# Redesigning a two-helix minibinder against a bacterial ester cyclase

The target, a bacterial ester cyclase (possibly one domain of it): MTTIATEERISWQRATIEEHIRQENAKDWKKVYDTFLRDERAFYDVVPMNARYEGIRGVQDFYEMLALALPDFIITVTGEYDLPGYSWREVTLVGTHQGEFAGIAPRGRPVRFEGVVLYIFSGQEPGKIIAERAYWDNDSIFRQMKGETDAPRGGVGLTDREPIRAAIA

The starting binder, a 67-residue minibinder: SEAEEVARRFRLFKSRMEDAMDEILDEEGGEEREELEKEFDKILEAMDERMEERVREVEEEERRREQ

The two are predicted to dock like this:
């Protein structure tokens, strides 16, 4: 693996993820799906819920549910780790619970999802996402939605509203 | 405390990343597996260092608020 090829691949991965998250926040779902490889091998996996959405159709099903459940959600990246073919992002998602999520009826409560997302990339140009695996703090999310706890206070960051980048990248 | 919550959050995230890393490694072999393990270890170490920095930052902020 050459240094140039590695740096170039990571650059494409970062650009794709930035576009992917930007369009999620803009609710432009067509552009979100454009960051995925449109292939039956694509998938979205919500790992703690044992919920895997197969193919580009499955990815679309997941985002349709998320958009209905949290129509106002905003994702902020708070940490980044990149390797050729694999990118992790520490993320915070905030929103208002307005539709059914994982069988939980909405109570209109503010929610804060915190977790790590693994992006797996195709070897094809221009670095399309083949899989996204989300590792949320599931117990916290469900308690917030059910009214058993309040949404946690956001992280107290010295970087204000900018994500913290991993030193190894 | 806020510092304890930050530490708990990082430990959860690290554990989730380790699970994902294990699944990736199970699909690799030979030299490629060994190379990935080294890179994964570097990421995990960076997370530990970042957690320690964040905990210290939160503790300092708490002190400032208390005057």

Nothing here has been tested at the bench: the structures, the contacts and every effect on binding come from a model.

The site is mostly a face of target strands. Its apolar and aromatic part is built from Y81, L83, Y86, W88, V116, L118 and Y135, and charged target residues E90, R112, E114 and R133 sit among them. Target loops add W136, D137, L158 and I164 at the edges.

The binder lays two helices across this face. On helix 1, F13 sits against target E90, E114, G115 and V116, while M17, M21 and I24 cover target W88 and its neighbors. R9 forms a salt bridge with target E114, and E23 forms one with target R133. On helix 2, F40, I43 and M47 cover target Y81, L83 and W88, and R50 reaches target E90. Each mutant below is compared with the current lead, which at first is the starting binder.

## 1. R50->E, E57->S, R65->L

All three changes are on helix 2. R50 forms a salt bridge with target E90, hydrogen-bonds to the backbone of target T78 and rests against target I164. E57 has no steady contact, and R65 sits near target R153, a like charge.

Computed binding goes down sharply, and the starting binder remains the current lead. The model finds no placement it trusts, so there are no new contacts to read. A likely contributor is E50, which would put a negative charge near target E90, but the three changes can't be separated.

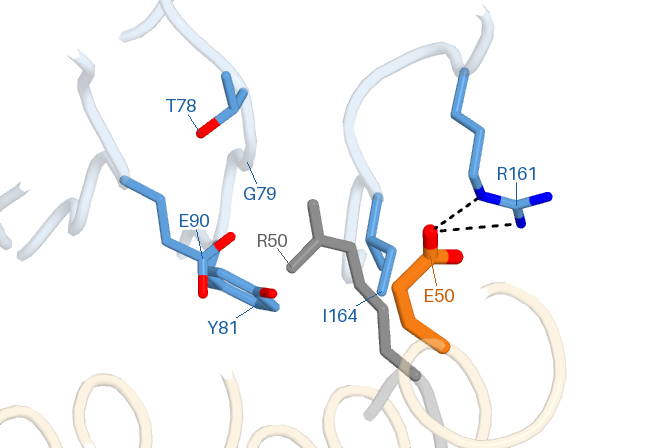
R50->E in close-up, with the old side chain gray, the new one orange and target residues including T78, E90 and I164 blue. These views use one predicted model apiece and draw its polar contacts as dashes; the text follows the consensus of the predictions, so the two can differ.

## 2. L12->H, M47->L, R50->H

L12, on helix 1, lies against target D137. On helix 2, M47 covers target Y81, and R50 has the target T78, E90 and I164 contacts described above.

This combination is predicted to be strongly deleterious, so the lead does not change. Again no reliable placement emerges. Histidine is shorter than arginine and mostly uncharged, so H50 is probably a poorer partner for target E90. How much each change contributes is unknown.

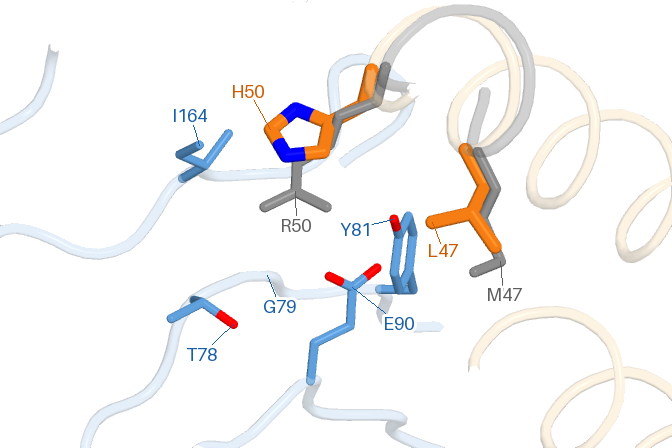
R50->H and M47->L, laid onto the earlier design's pose, near target T78, Y81, E90 and I164.

## 3. A46->I

A46 is on helix 2, near the end of the target chain, and makes no steady contact with it.

Predicted affinity increases, and this mutant becomes the current lead. I46 lightly touches target I164, R165 and A166. Elsewhere, binder R16 gains a salt bridge with target D137. The larger apolar side chain probably makes better use of the space beside target I164, although the contact is slight.

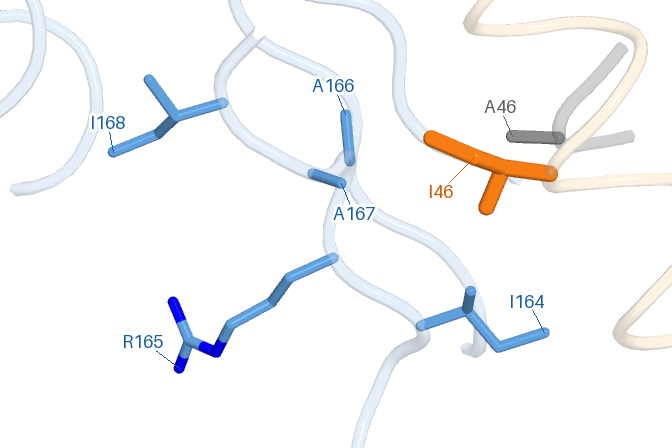
A46->I beside target I164, R165 and A166.

## 4. L12->A, R16->E, A20->V

These three positions are on helix 1. L12 touches target E114 and D137. R16 lies along target V116 and Y135, hydrogen-bonds to the backbone of target W136 and pairs with target D137. A20 sits against target Y135.

The mutant is predicted to impair binding severely, and the lead with I46 stands. No dependable pose is left to inspect. E16 would swap an attraction to target D137 for a repulsion, which is a plausible part of the loss. The other two changes may share in it.

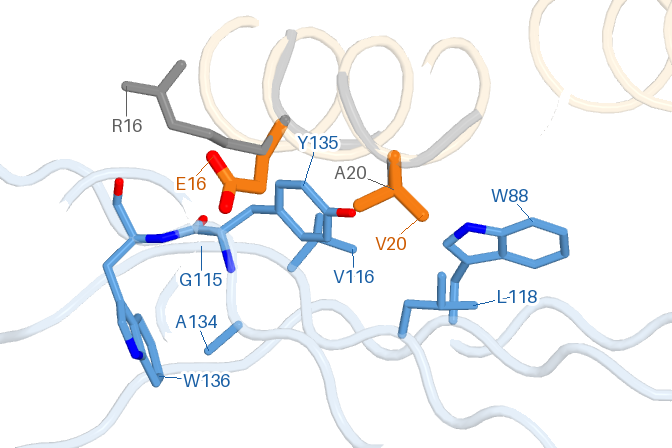
R16->E and A20->V, laid onto the earlier design's pose, near target V116, Y135 and W136.

## 5. E39->F

E39, on helix 2, lies against target L83. This is the only change.

Despite a larger contact area at this position, computed binding falls by a wide margin, and the lead is kept. F39 touches target Y81, D82, L83 and W88, but the binder shifts. Binder I24 and E27 now engage target R133, and L36 reaches target Y86. In exchange, R8 loses its salt bridge with target E114, and L12 loses its contact there. The bulky ring probably forces the shift, though the contacts alone don't account for so large a drop.

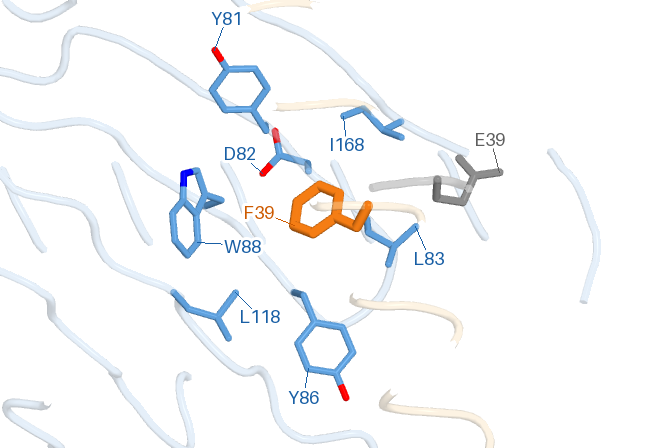
E39->F among target Y81, D82, L83 and W88.

## 6. F10->G, R16->L, A20->S

All three changes are on helix 1. F10 only grazes target L158. R16 holds target V116, Y135, W136 and D137 through the mix of contacts described in trial 4, and A20 sits against target Y135.

Binding is predicted to improve, and the mutant becomes the current lead, now carrying G10, L16, S20 and I46. L16 lies against target G115, V116, Y135 and W136. S20 keeps its place beside target Y135 and adds a hydrogen bond to target W88. G10 touches nothing steadily, and L12 loses target D137. Leucine's apolar side chain probably suits this largely apolar patch, but the gain belongs to the three changes together.

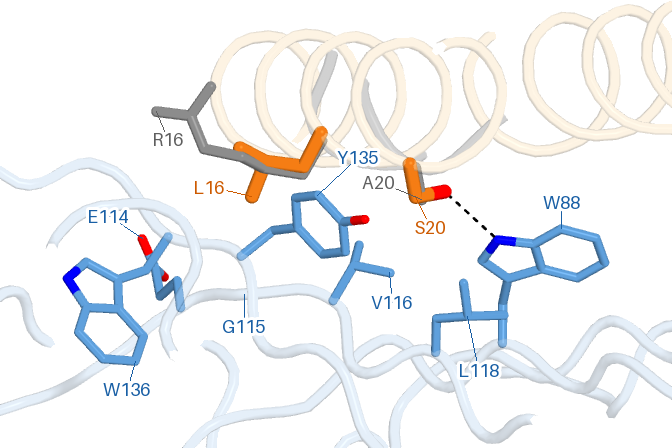
R16->L and A20->S near target W88, V116, Y135 and W136.

## 7. I46->A

This change restores the original alanine at position 46. In the current lead, I46 rests against target I164.

The change is predicted to be neutral, so the lead keeps I46. A46 makes no steady contact, but R50 swings into a different set: hydrogen bonds to target Y81 and to the backbone of target T78, plus a salt bridge with target E90. It gives up target I164 in return. These polar contacts probably offset the lost apolar one.

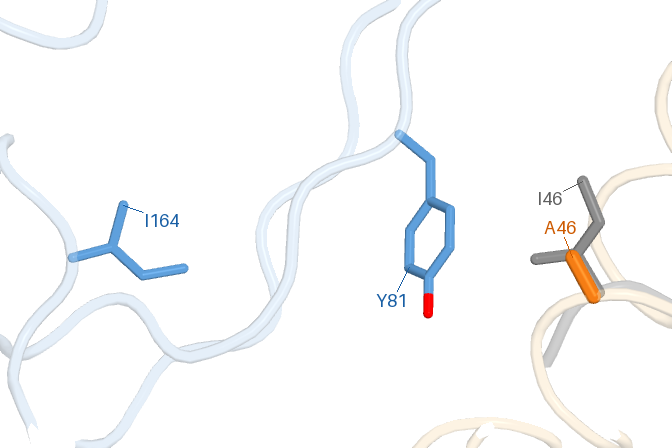
I46->A near target Y81 and I164.

## 8. L16->F

L16, on helix 1, lies against target G115, V116, Y135 and W136.

Predicted affinity decreases, and L16 stays in the lead. F16 reaches target V47, V116, R133 and Y135 but leaves G115 and W136. The binder shifts as well: R8 loses its salt bridge with target E114, and E23 loses its contact with target Y135. The ring is probably too large to fit here without moving the helix.

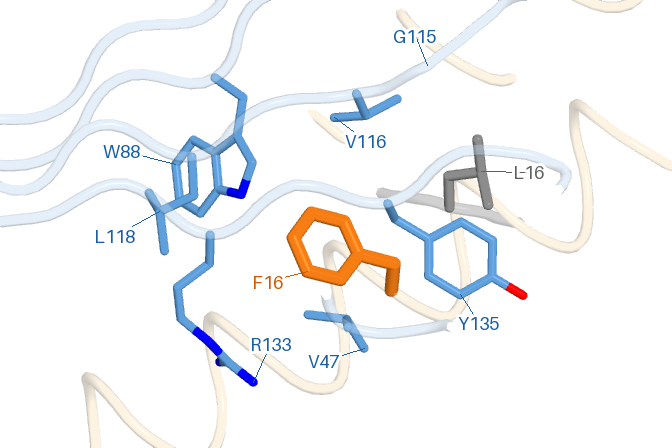
L16->F among target V47, V116, R133 and Y135.

## 9. M21->E

M21, on helix 1, lies against target W88, near the middle of the apolar surface.

This single change is predicted to be highly deleterious, and M21 is retained. The model can't place the mutant with confidence, so its contacts are unknown. The likely reason is the negative charge, which is costly to bury against an aromatic residue such as target W88.

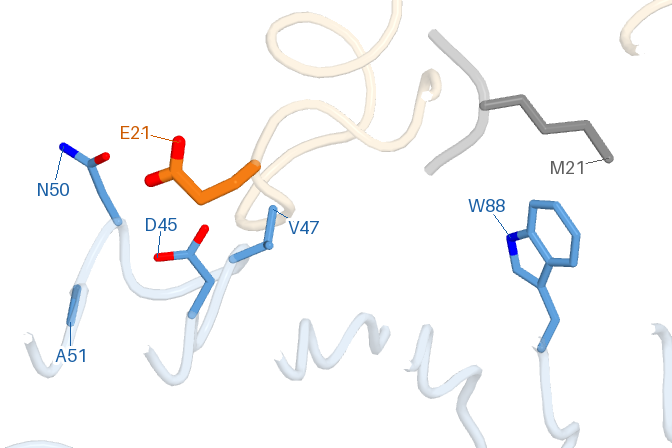
M21->E, laid onto the earlier design's pose, near target V47 and W88.

## 10. F13->P, F40->Y, M47->R

F13, on helix 1, touches target E90, E114 and G115. On helix 2, F40 covers target L83 and W88, and M47 covers target Y81.

Computed binding drops steeply, leaving the lead as it was. No trustworthy pose remains. Proline tends to disrupt a helix, so P13 may damage helix 1 itself, but the contributions of Y40 and R47 can't be told apart from it.

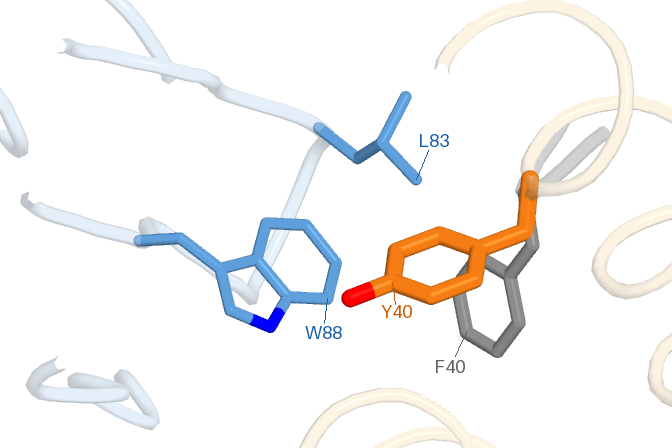
F40->Y, laid onto the earlier design's pose, near target L83 and W88.

## 11. L36->F

L36, near the start of helix 2, has only a light contact with target Y86.

The mutant is predicted to impair binding, and the lead retains L36. F36 makes more contact than leucine did, touching target L83, Y86 and W88. Binder V6 also reaches target L158, and E28 hydrogen-bonds to target Y86. However, F40 leaves target L83 and I43 leaves target W88. The larger ring probably crowds out side chains that already covered this surface.

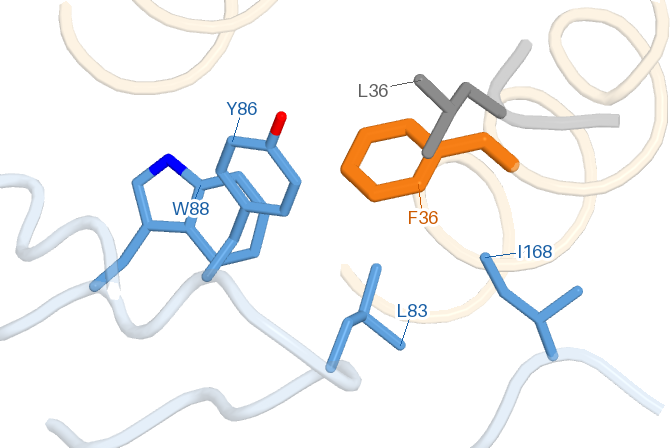
L36->F among target L83, Y86 and W88.

## 12. M21->A, E39->F, R54->A

M21, on helix 1, covers target W88. On helix 2, E39 lies against target L83, and R54 has no steady contact.

Binding is predicted to be far weaker, so none of these changes is carried forward. A21 loses target W88. F39 touches target Y81, D82, L83, Y86 and L118, and A54 lightly meets target G157, L158 and R161. The binder shifts, R8 loses target E114, L16 loses target W136 and M17 loses target V116. F39 is a likely cause, since trial 5 shows a similar drop from that change alone. The effects of A21 and A54 stay hidden.

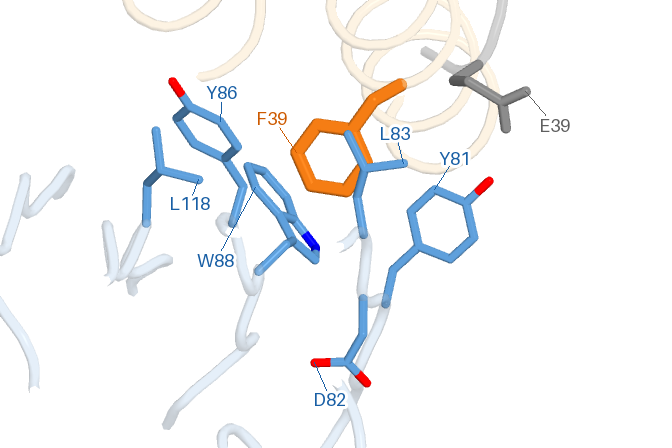
E39->F among target Y81, L83, Y86 and L118.

## 13. R50->Q

In the current lead, R50 touches target I164 but has no steady polar contact with the target.

The model sees no real difference in binding, and R50 stays. Q50 keeps the contact with target I164. Losing the positive charge probably costs little because, in this pose, the charge has no steady partner on the target.

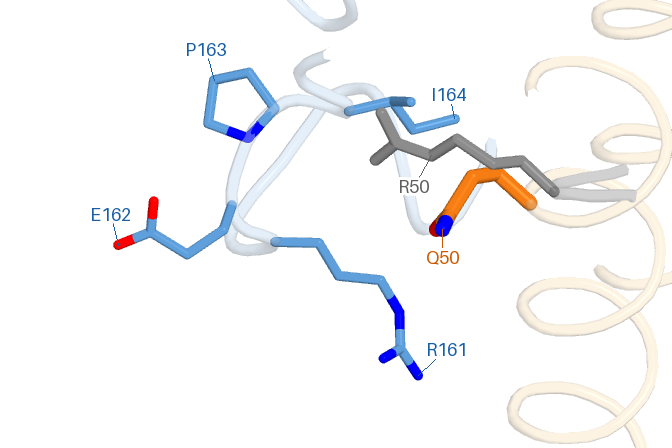
R50->Q near target R161, E162 and I164.

## 14. F13->L, E27->D, F40->Y

On helix 1, F13 touches target E90, E114 and G115, and E27 forms a salt bridge with target R133. On helix 2, F40 covers target L83 and W88.

Predicted affinity decreases greatly, and the lead is unchanged. L13 touches target G115 and V116 but no longer E90 or E114. D27 and Y40 have no steady contacts. R8 loses target E114, while L16 loses target G115 and W136. Aspartate is one carbon shorter than glutamate, which may explain the lost salt bridge. The overall drop can't be assigned to any one change.

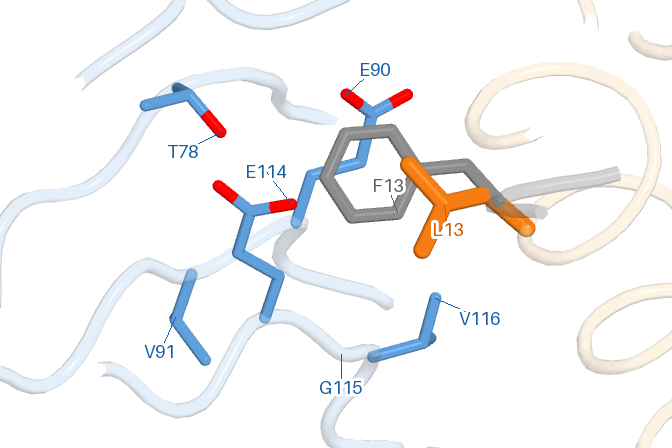
F13->L near target E90, E114, G115 and V116.

## 15. F13->Y

This mutant changes only F13, the helix 1 residue that touches target E90, E114 and G115.

The change is predicted to be neutral, so F13 remains in the lead. Y13 keeps all three contacts, adds target L158 and hydrogen-bonds to the backbone of target V91. R9 also gains a hydrogen bond to the backbone of target R153. Tyrosine preserves the aromatic ring, which probably explains why nothing is lost. Why the added hydrogen bonds bring no predicted gain is unclear.

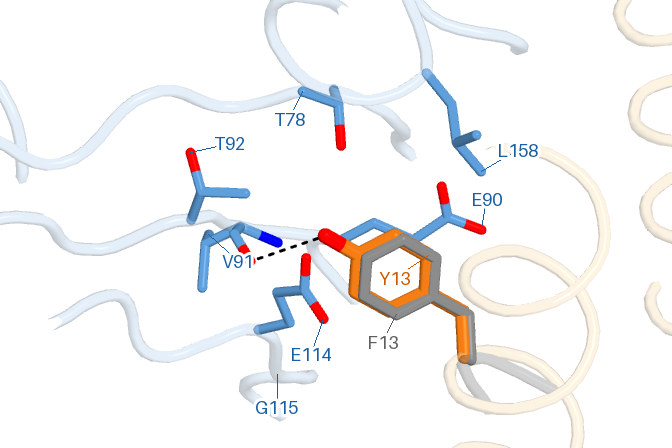
F13->Y near target E90, V91, E114 and L158.

## 16. E5->Q, L36->S, E39->F

E5, on helix 1, sits near target E114, a like charge. On helix 2, L36 grazes target Y86 and E39 lies against target L83.

This mutant is predicted to bind much more weakly, and the lead holds. Q5 and S36 make no steady contact. F39 touches target L83 and I168, and R50 meets target R161, but R8 loses its salt bridge with target E114. F39 again looks like a probable contributor, as it is harmful in the model by itself. Whether Q5 or S36 adds to the loss is unresolved.

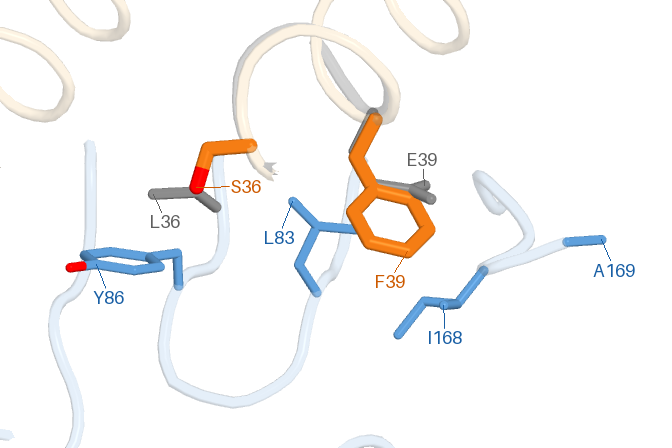
E39->F and L36->S near target L83, Y86 and I168.

## 17. I43->K

I43, in the middle of helix 2, covers target Y81, L83 and W88.

Computed binding goes down sharply from this one change, so I43 is kept. K43 still touches target Y81 and L83 but loses W88. Farther away, F13 loses target G115 and R50 loses target I164. The likely reason is that lysine brings a positive charge into a mostly apolar patch.

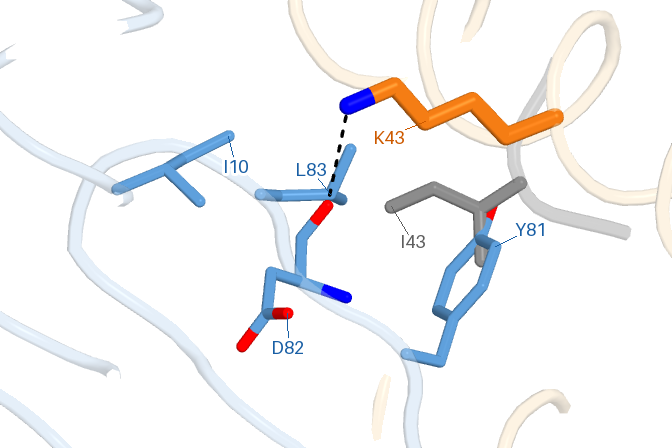
I43->K near target Y81 and L83, with the old binder laid onto the new pose.

## 18. L16->E

L16, on helix 1, lies against target G115, V116, Y135 and W136.

The mutant is predicted to be deleterious, and the lead keeps L16. E16 touches only target Y135, and the binder shifts. L12 gains target D137, and R50 gains a hydrogen bond to target Y81 and a salt bridge with target E90. On the other side, R8 loses target E114, D19 loses its contact with target Y135, and E23 loses its hydrogen bond there. A charged side chain is probably a poor replacement for leucine against this largely apolar patch.

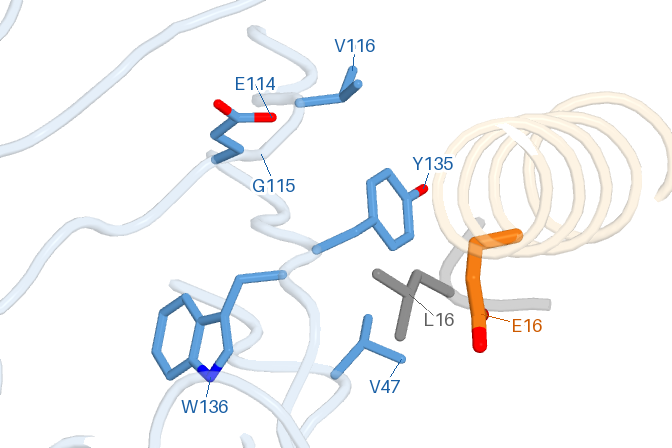
L16->E near target G115, V116, Y135 and W136.

## 19. L12->A, L16->E, E32->H

On helix 1, L12 touches target E114 and L16 has the four contacts listed in trial 18. E32, on helix 2, has no steady contact.

Binding is predicted to suffer badly, and the lead stays in place. A12 and H32 touch nothing steadily, and E16 reaches only target Y135. The binder shifts, R8 and R9 lose contacts with target E114, and F13 loses target G115. E16 is harmful in the model by itself. Alanine's small side chain may deepen the loss by giving up the contact at position 12, though H32 is not ruled out.

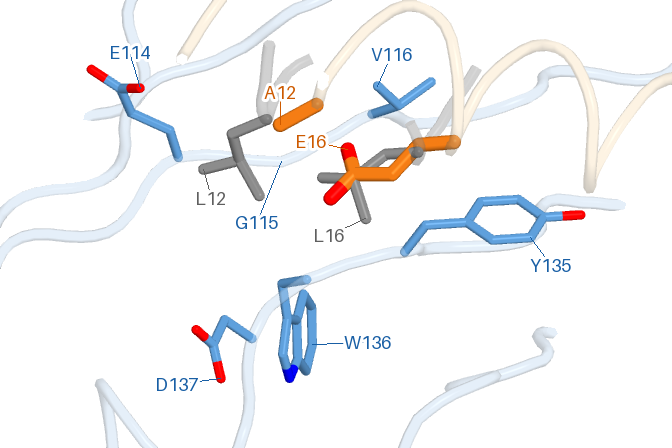
L16->E and L12->A near target E114, V116, Y135 and W136.

## The best design

The best design overall is the mutant from trial 6, which differs from the starting binder by F10->G, R16->L, A20->S and A46->I. It is predicted to bind far better than the start, and the model is confident of its pose.

The final sequence: SEAEEVARRGRLFKSLMEDSMDEILDEEGGEEREELEKEFDKILEIMDERMEERVREVEEEERRREQ

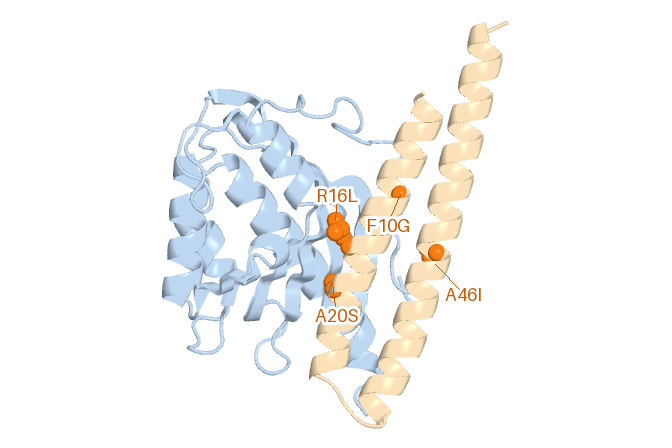
The whole final complex, with the target pale blue, the binder pale orange and the side chains that differ from the start shown as orange spheres.

## What this target wants from a binder

The predictions favor an apolar core on both helices, set against the target's strand face. M21 and I43 carry much of it: a charge at either position, as the only change, is strongly unfavorable in the model. F40 and M47 cover the same surface, but their replacements were only modelled in combinations, so their individual weight is uncertain.

Position 13 favors an aromatic side chain. Phenylalanine and tyrosine score alike in the model, while leucine and proline appear only in combinations that do badly. Position 16 favors a mid-sized apolar residue: leucine is predicted to be better than either phenylalanine or glutamate. Serine at 20 fits beside target W88 and Y135, but its benefit was never isolated.

At position 39, keep glutamate. Phenylalanine gains contacts there yet is strongly unfavorable alone and in both combinations. Phenylalanine at 36 also gains contacts and is predicted to do worse. More contact is therefore not a reliable sign of better binding, especially when a large ring shifts the helices or displaces its neighbors.

Charge matters most around the rim. The salt bridge between binder R8 and target E114 is worth protecting, since every mutant that loses it is predicted to bind less well, though this is an association and not proof of cause. E27 and E23 pair sensibly with target R133. Position 50 tolerates glutamine in the final design's setting, while glutamate and histidine appear only in poor combinations made in the starting binder.

Position 46 is more forgiving. Isoleucine helps in the starting binder, but going back to alanine later is neutral, so the value of that side chain seems to depend on what surrounds it.